Scientist: This site on an EAL domain-containing protein mixes exposed leucines with polar and charged side chains, mostly on helices. How does a small binder cover the greasy parts while accommodating their neighbors?

The target is: VSIIALLLTVFTSRGDYSETDLIKRELSNAIEKNQLELYYQPQVDTNKKLIGFEALLRWKHPVKGFISPEVFIPVAEKSGLIIEIGKWVMERTLQQMSDWDRMYHLSNLMFSINISPLQLMHRDFTQDTLLTLSHHKISPERLKFEITETTFIYDQKRISSVIEHFSQLGIKWAIDDFGVGYSSLKSISDFAIDDIKIDKSLIMHIFDNESAAIVVHKTIELSREMGLNVLAEGIESEEYFDYLRDKGCNLFQGYHFARPLPAGEAALWIRKATT

The starting minibinder is: MRRRFRFRNREDRRRAVREFLSEYYDQFDDLLDGGGEDATKEDIREFSEGFREQYYELLRELDEEE

Co-folded model of the target and the binder:
Amino acid sequence: VSIIALLLTVFTSRGDYSETDLIKRELSNAIEKNQLELYYQPQVDTNKKLIGFEALLRWKHPVKGFISPEVFIPVAEKSGLIIEIGKWVMERTLQQMSDWDRMYHLSNLMFSINISPLQLMHRDFTQDTLLTLSHHKISPERLKFEITETTFIYDQKRISSVIEHFSQLGIKWAIDDFGVGYSSLKSISDFAIDDIKIDKSLIMHIFDNESAAIVVHKTIELSREMGLNVLAEGIESEEYFDYLRDKGCNLFQGYHFARPLPAGEAALWIRKATT
Amino acid sequence: MRRRFRFRNREDRRRAVREFLSEYYDQFDDLLDGGGEDATKEDIREFSEGFREQYYELLRELDEEE
Repeated sequence: VSIIALLLTVFTSRGDYSETDLIKRELSNAIEKNQLELYYQPQVDTNKKLIGFEALLRWKHPVKGFISPEVFIPVAEKSGLIIEIGKWVMERTLQQMSDWDRMYHLSNLMFSINISPLQLMHRDFTQDTLLTLSHHKISPERLKFEITETTFIYDQKRISSVIEHFSQLGIKWAIDDFGVGYSSLKSISDFAIDDIKIDKSLIMHIFDNESAAIVVHKTIELSREMGLNVLAEGIESEEYFDYLRDKGCNLFQGYHFARPLPAGEAALWIRKATT
Repeated sequence: MRRRFRFRNREDRRRAVREFLSEYYDQFDDLLDGGGEDATKEDIREFSEGFREQYYELLRELDEEE
């Protein structure tokens, strides 16, 4: 090993550590400084009727602008900040639901919240979630928790128990990014899962990549056989919507309908649904 | 017998809810960690079905006070 290669390894490692520490420090203060906010992306059924929203975390930094979740979520997970941030997301989402229910009398919309494996493994997660639901008087049946395939790498016994408990209370569960990584049929069958979300990276190629199309078709077919709903992400045109609906997808989201929206703009979707 | 929720004022309500959840959380935690045998999926289901009835009654009572 050359001394130059060794030095480059050290500098690279130090650079990554230093930038990660900076993001960690700024993120730890983001809640106090009101730099976090939620955007909401409409989800629609086969008739394009609004079914609900996915709550999506945004970090609005006063100098850097919006910082991508792909940058700060991994930092939050490695540092444990995801626990505190997750509580904030839950509280803020449920508060927003309560406000909209009162304002528009729409108590049947579903809200999807992304849940990190570290949150599920955290000792207080169940109690904190139920307390927050009761505080805002929101039925568990109004929530869908979204987890990635990587969740199943962790303590499967505890995760399975938490999923089963919430499922009995009426909370729905979706596996996000299915078909991109670690999923197996056995893993899905062992858990009380309701929905499979097909990632936009597969959806965007169903017309120009035979392998992507095959994976999507097989996922839809398998999901139907298992009694699971299929949500297609990244719908960019009516052509994609029509095709995937005809293949058996049940739920849809993507820029063809709307980008993730701040609460005020998302409320326009709710008003349109009430008229 | 199943729990009955009685609320004399707002502070009593919050305390009762917190106490209810704390009791169930302790039981759930014991179920996950307790005994010489691992909790089965059916054990979790049975616990959760018993809890569901009381939790939904709590939510209903909170709605009625508004």

Colleague: It uses two helices joined by a loop. Its residues run up to 66, so any higher number belongs to the target. All the structures and binding changes here are computed predictions rather than measurements.

Scientist: What happens with R14Y, Q27E and E49K?

Colleague: The calculation strongly favors them, and this design becomes the parent. On the first helix, R14 has no steady contact, whereas Y14 rests against target L131 and H135. Neither E27 nor K49 holds a contact. An aromatic ring covering exposed leucine is the likeliest explanation, though the trial doesn't isolate it.

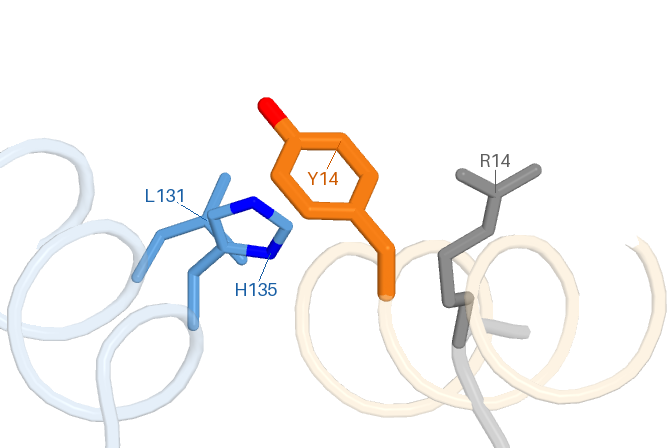
R14Y beside target L131 and H135, with the old side chain gray, the new one orange and target residues blue. Here and below, any dashes link polar atoms that lie close in one sampled model; the text follows the consensus of the predictions, so the two can differ.

Scientist: And V17R, R18K and R52L on that parent?

Colleague: They make a much poorer predicted binder. R17 trades valine's packing against L131 for a hydrogen bond to S134, while K18 keeps its contact with L131. On the second helix, L52 still meets L169 but cannot replace arginine's hydrogen bond to the Q168 backbone. Either loss could matter.

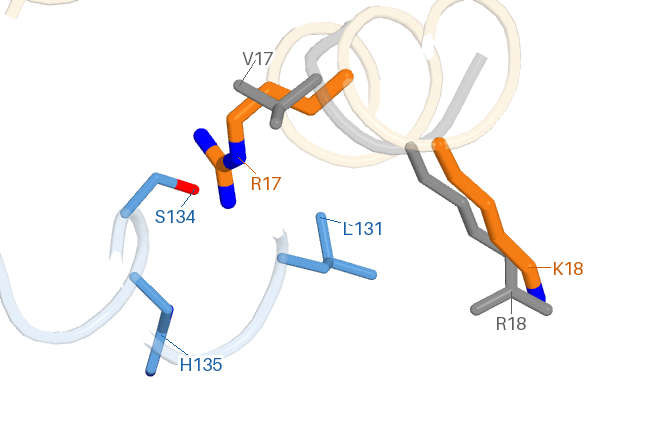
V17R and R18K with target L131, S134 and H135.

Scientist: What about S22Q with S48H?

Colleague: That pair is heavily disfavored. In the parent, S22 only grazes Q127, while S48 hydrogen-bonds to H165 and sits against Q168. Histidine may be too bulky there, but the variant has no reliable modelled placement, so its contacts can't be read.

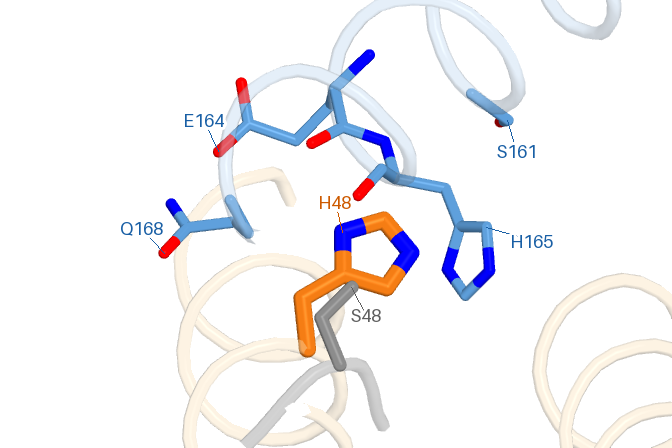
S48H with target S161, E164, H165 and Q168.

Scientist: Suppose S22Q comes with Y25Q instead?

Colleague: Predicted binding is poorer. Position 22 stays marginal. Y25, on the first helix, lies across T126, Q127, L130 and H165 and hydrogen-bonds to H165, whereas glutamine hardly reaches the surface. Losing that broad coverage may outweigh a new salt bridge from binder D26 to R123.

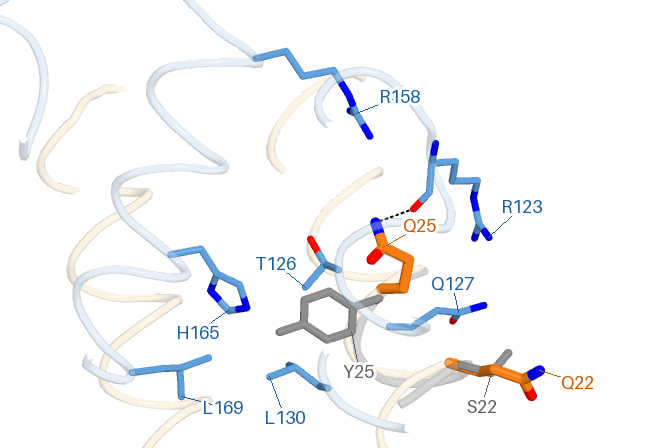
Y25Q and S22Q near target R123, T126, Q127, L130 and H165.

Scientist: How do F47Y and L59G fare?

Colleague: The calculation disfavors them. Both second-helix positions lose their partners, H165 for F47 and S134 for L59, and binder Y25 loses its hydrogen bond to H165. The added hydroxyl may fit badly, and glycine may loosen the helix, but their effects can't be separated.

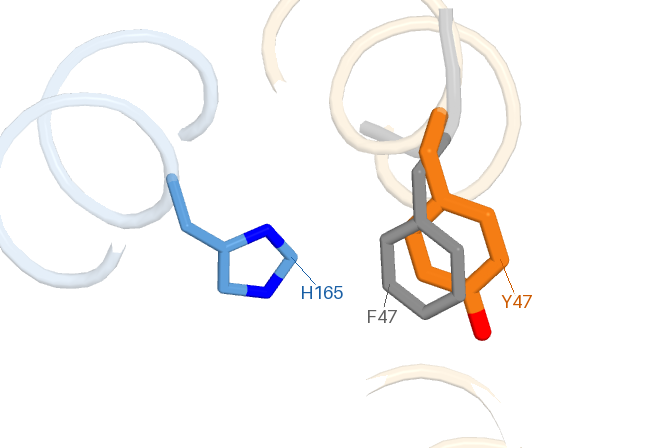
F47Y beside target H165.

Scientist: And I44L with R52E?

Colleague: This is a far poorer predicted binder. I44, on the second helix, spans S161, E164 and H165, while leucine reaches only S161, suggesting that the branching of the side chain matters. E52 keeps L169 but loses the bond to the Q168 backbone. Binder K41 and R45 also lose packing against E164.

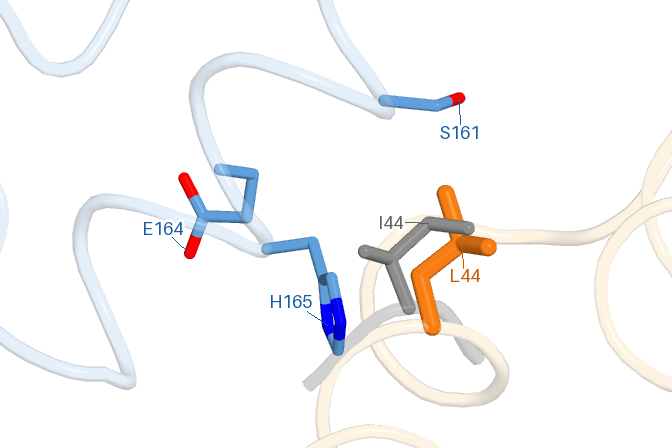
I44L with target S161, E164 and H165.

Scientist: What do L21Y, F28H and E66Y do?

Colleague: Together they are strongly disfavored. L21, on the first helix, covers target L130 and L131, a good nonpolar match. Tyrosine keeps L130 but shifts toward polar T126 and Q127. H28 loses phenylalanine's contact with H165, and Y66 gives up the terminal salt bridge to K137. Any of these could contribute.

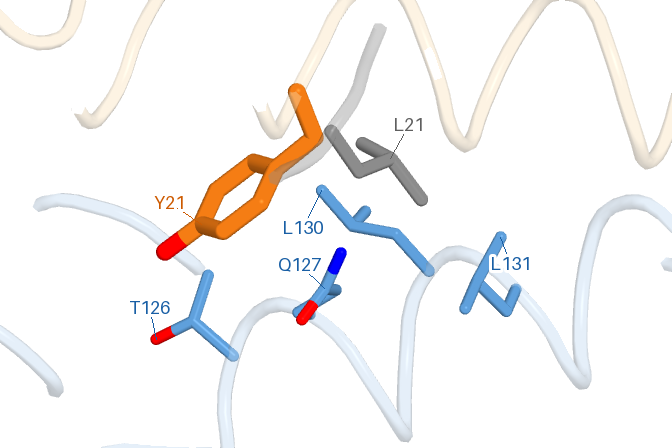
L21Y with target T126, Q127, L130 and L131.

Scientist: How about L21V, D29E and A39W?

Colleague: Predicted binding is much poorer, although the mutated positions' contacts don't explain it. V21 retains both leucines, E29 keeps the salt bridges to R123 and R158, and W39 in the loop merely brushes the target. However, binder Y14 and V17 both lose L131, so the first helix may sit less well.

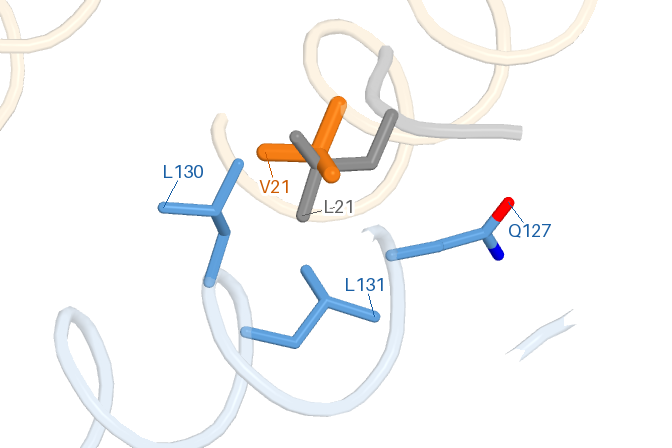
L21V with target Q127, L130 and L131.

Scientist: And the trial with V17L, F28Y and D29S?

Colleague: It is disfavored by a wide margin, with no dependable model of the complex. In the parent, V17 meets L131, F28 meets H165, and D29 pairs with R123 and R158. Serine cannot supply that negative charge, which is one plausible cause.

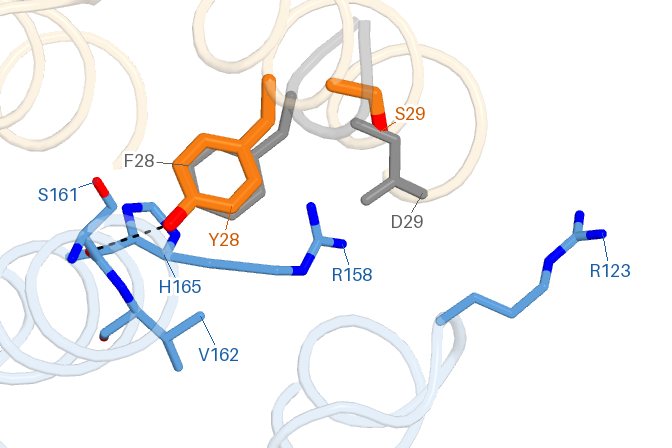
F28Y and D29S with target R123, R158, S161, V162 and H165.

Scientist: What comes of V17F, A39I and R45E?

Colleague: A much poorer predicted binder results. F17 keeps L131 and adds S134, and I39, like alanine, only skims K157. On the second helix, R45E replaces a salt bridge to E164 with neighboring negative charges. Repulsion is a natural suspect, though it isn't tested alone.

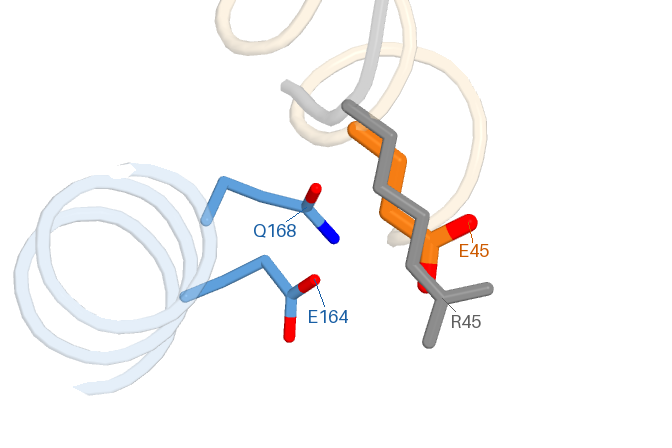
R45E with target E164 and Q168.

Scientist: What about L32V and A39L?

Colleague: The calculation favors this pair, and both mutations join the parent. V32, on the first helix, keeps leucine's contact with R158 and adds S161. L39 now lies against K157, probably using the lysine's hydrocarbon stretch, which alanine scarcely reaches. These gains seem to outweigh lost packing by binder D38 and K41, but neither mutation can take sole credit.

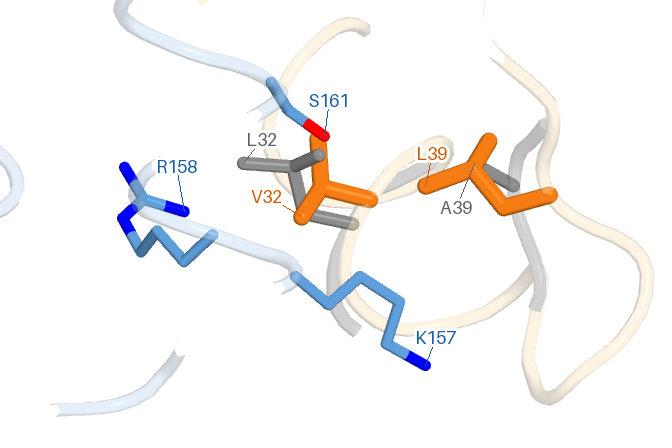
L32V and A39L with target K157, R158 and S161.

Scientist: On that parent, how do Y25Q and D63E do?

Colleague: They give a poorer predicted binder. Q25 contacts R123 and bonds to its backbone, abandoning tyrosine's wider footprint. Near the end of the second helix, E63 loses aspartate's salt bridge to K137 despite carrying the same charge.

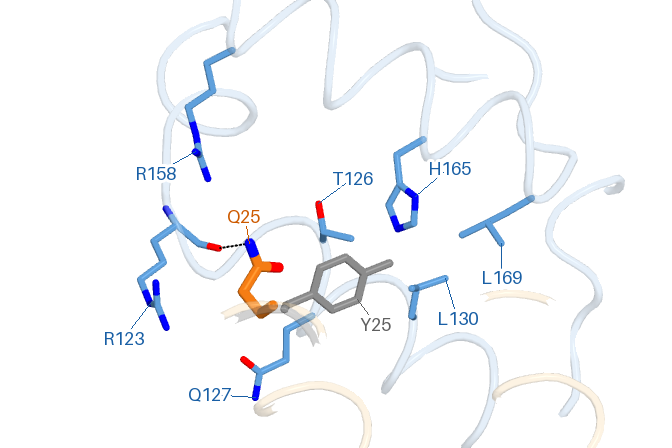
Y25Q near target R123, T126, Q127, L130 and H165.

Scientist: And Y25Q with R18K?

Colleague: Predicted binding is about unchanged, and the parent stays. K18 touches L131 as arginine does. This time Q25 sits against Q127 and hydrogen-bonds to its backbone, which may compensate for the missing ring. So tyrosine isn't indispensable, although the contacts don't settle why this pairing is tolerated.

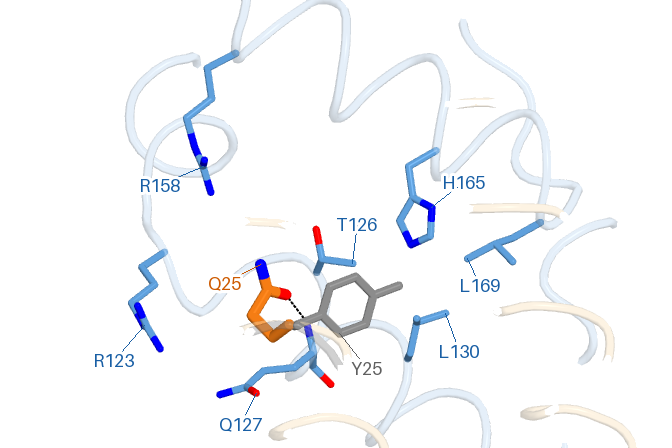
Y25Q with target residues including Q127, L130 and H165.

Scientist: What happens with L21N, F28W and R52T?

Colleague: The calculation sharply disfavors them. Polar N21 leaves L130 and L131 for Q127. W28 keeps S161 and H165 but loses V162, which F28 reaches in this parent. T52 retains L169 without bonding to the Q168 backbone. Reduced nonpolar coverage and the missing bond may both count.

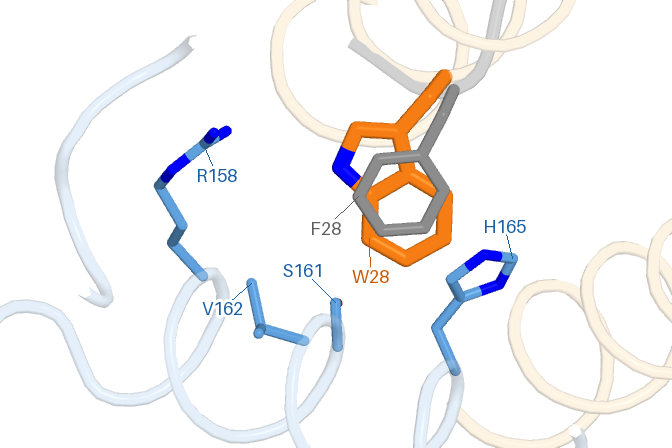
F28W with target R158, S161, V162 and H165.

Scientist: And V17R with Y55W?

Colleague: That design is a poorer predicted binder. R17 only grazes L131, where valine packs. On the second helix, W55 leans on S134 but lacks tyrosine's hydrogen bond to the L130 backbone. Binder R13 also loses its bond to the S134 backbone, so the cost may be shared.

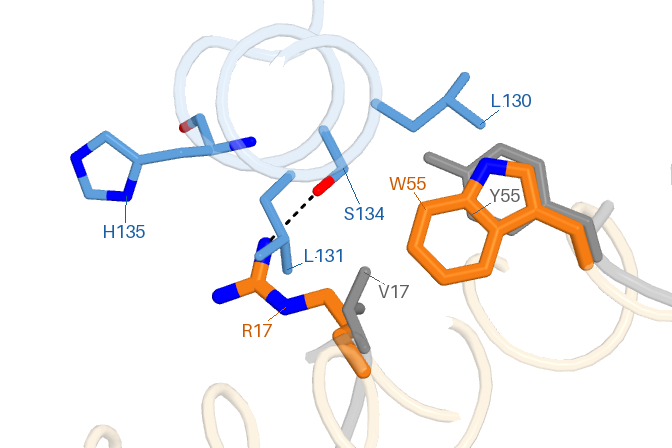
V17R and Y55W with target L130, L131, S134 and H135.

Scientist: Which design comes out best overall?

Colleague: The one carrying R14Y, Q27E, L32V, A39L and E49K. It is a far better predicted binder than the start, with a confidently modelled interface.

Its sequence is: MRRRFRFRNREDRYRAVREFLSEYYDEFDDLVDGGGEDLTKEDIREFSKGFREQYYELLRELDEEE

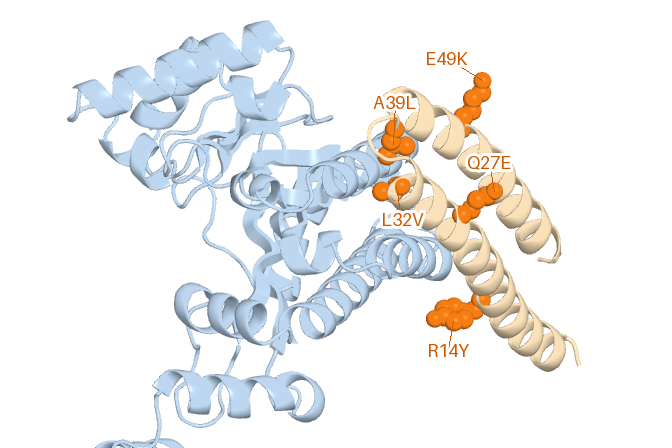
The final complex, with the target pale blue, the binder pale orange and side chains that differ from the start as orange spheres.

Scientist: So what does this target want from a binder?

Colleague: The mutations come in groups, so preferences at single positions are inferences. The predictions favor nonpolar cover over target L130 and L131, from an aromatic ring at binder position 14 and aliphatic side chains at 17 and 21. Around target H165, they favor keeping phenylalanines at 28 and 47, isoleucine at 44 and a small hydrogen-bonding serine at 48, alongside the untested F51. Tyrosine is the safer choice at 25, though glutamine is tolerated in one pairing. Valine at 32 together with leucine at 39 suits the patch around K157 and R158.

Among the polar contacts, they favor an acid at 29 facing R123 and R158, a positive charge at 45 facing E164, and R52 and Y55 bonding to the target backbone. They argue against arginine at 17, a polar residue at 21, bulk at 48 and an acid at 45. Even conservative swaps such as I44L and F47Y deserve caution, since similar side chains can lose the modelled contacts.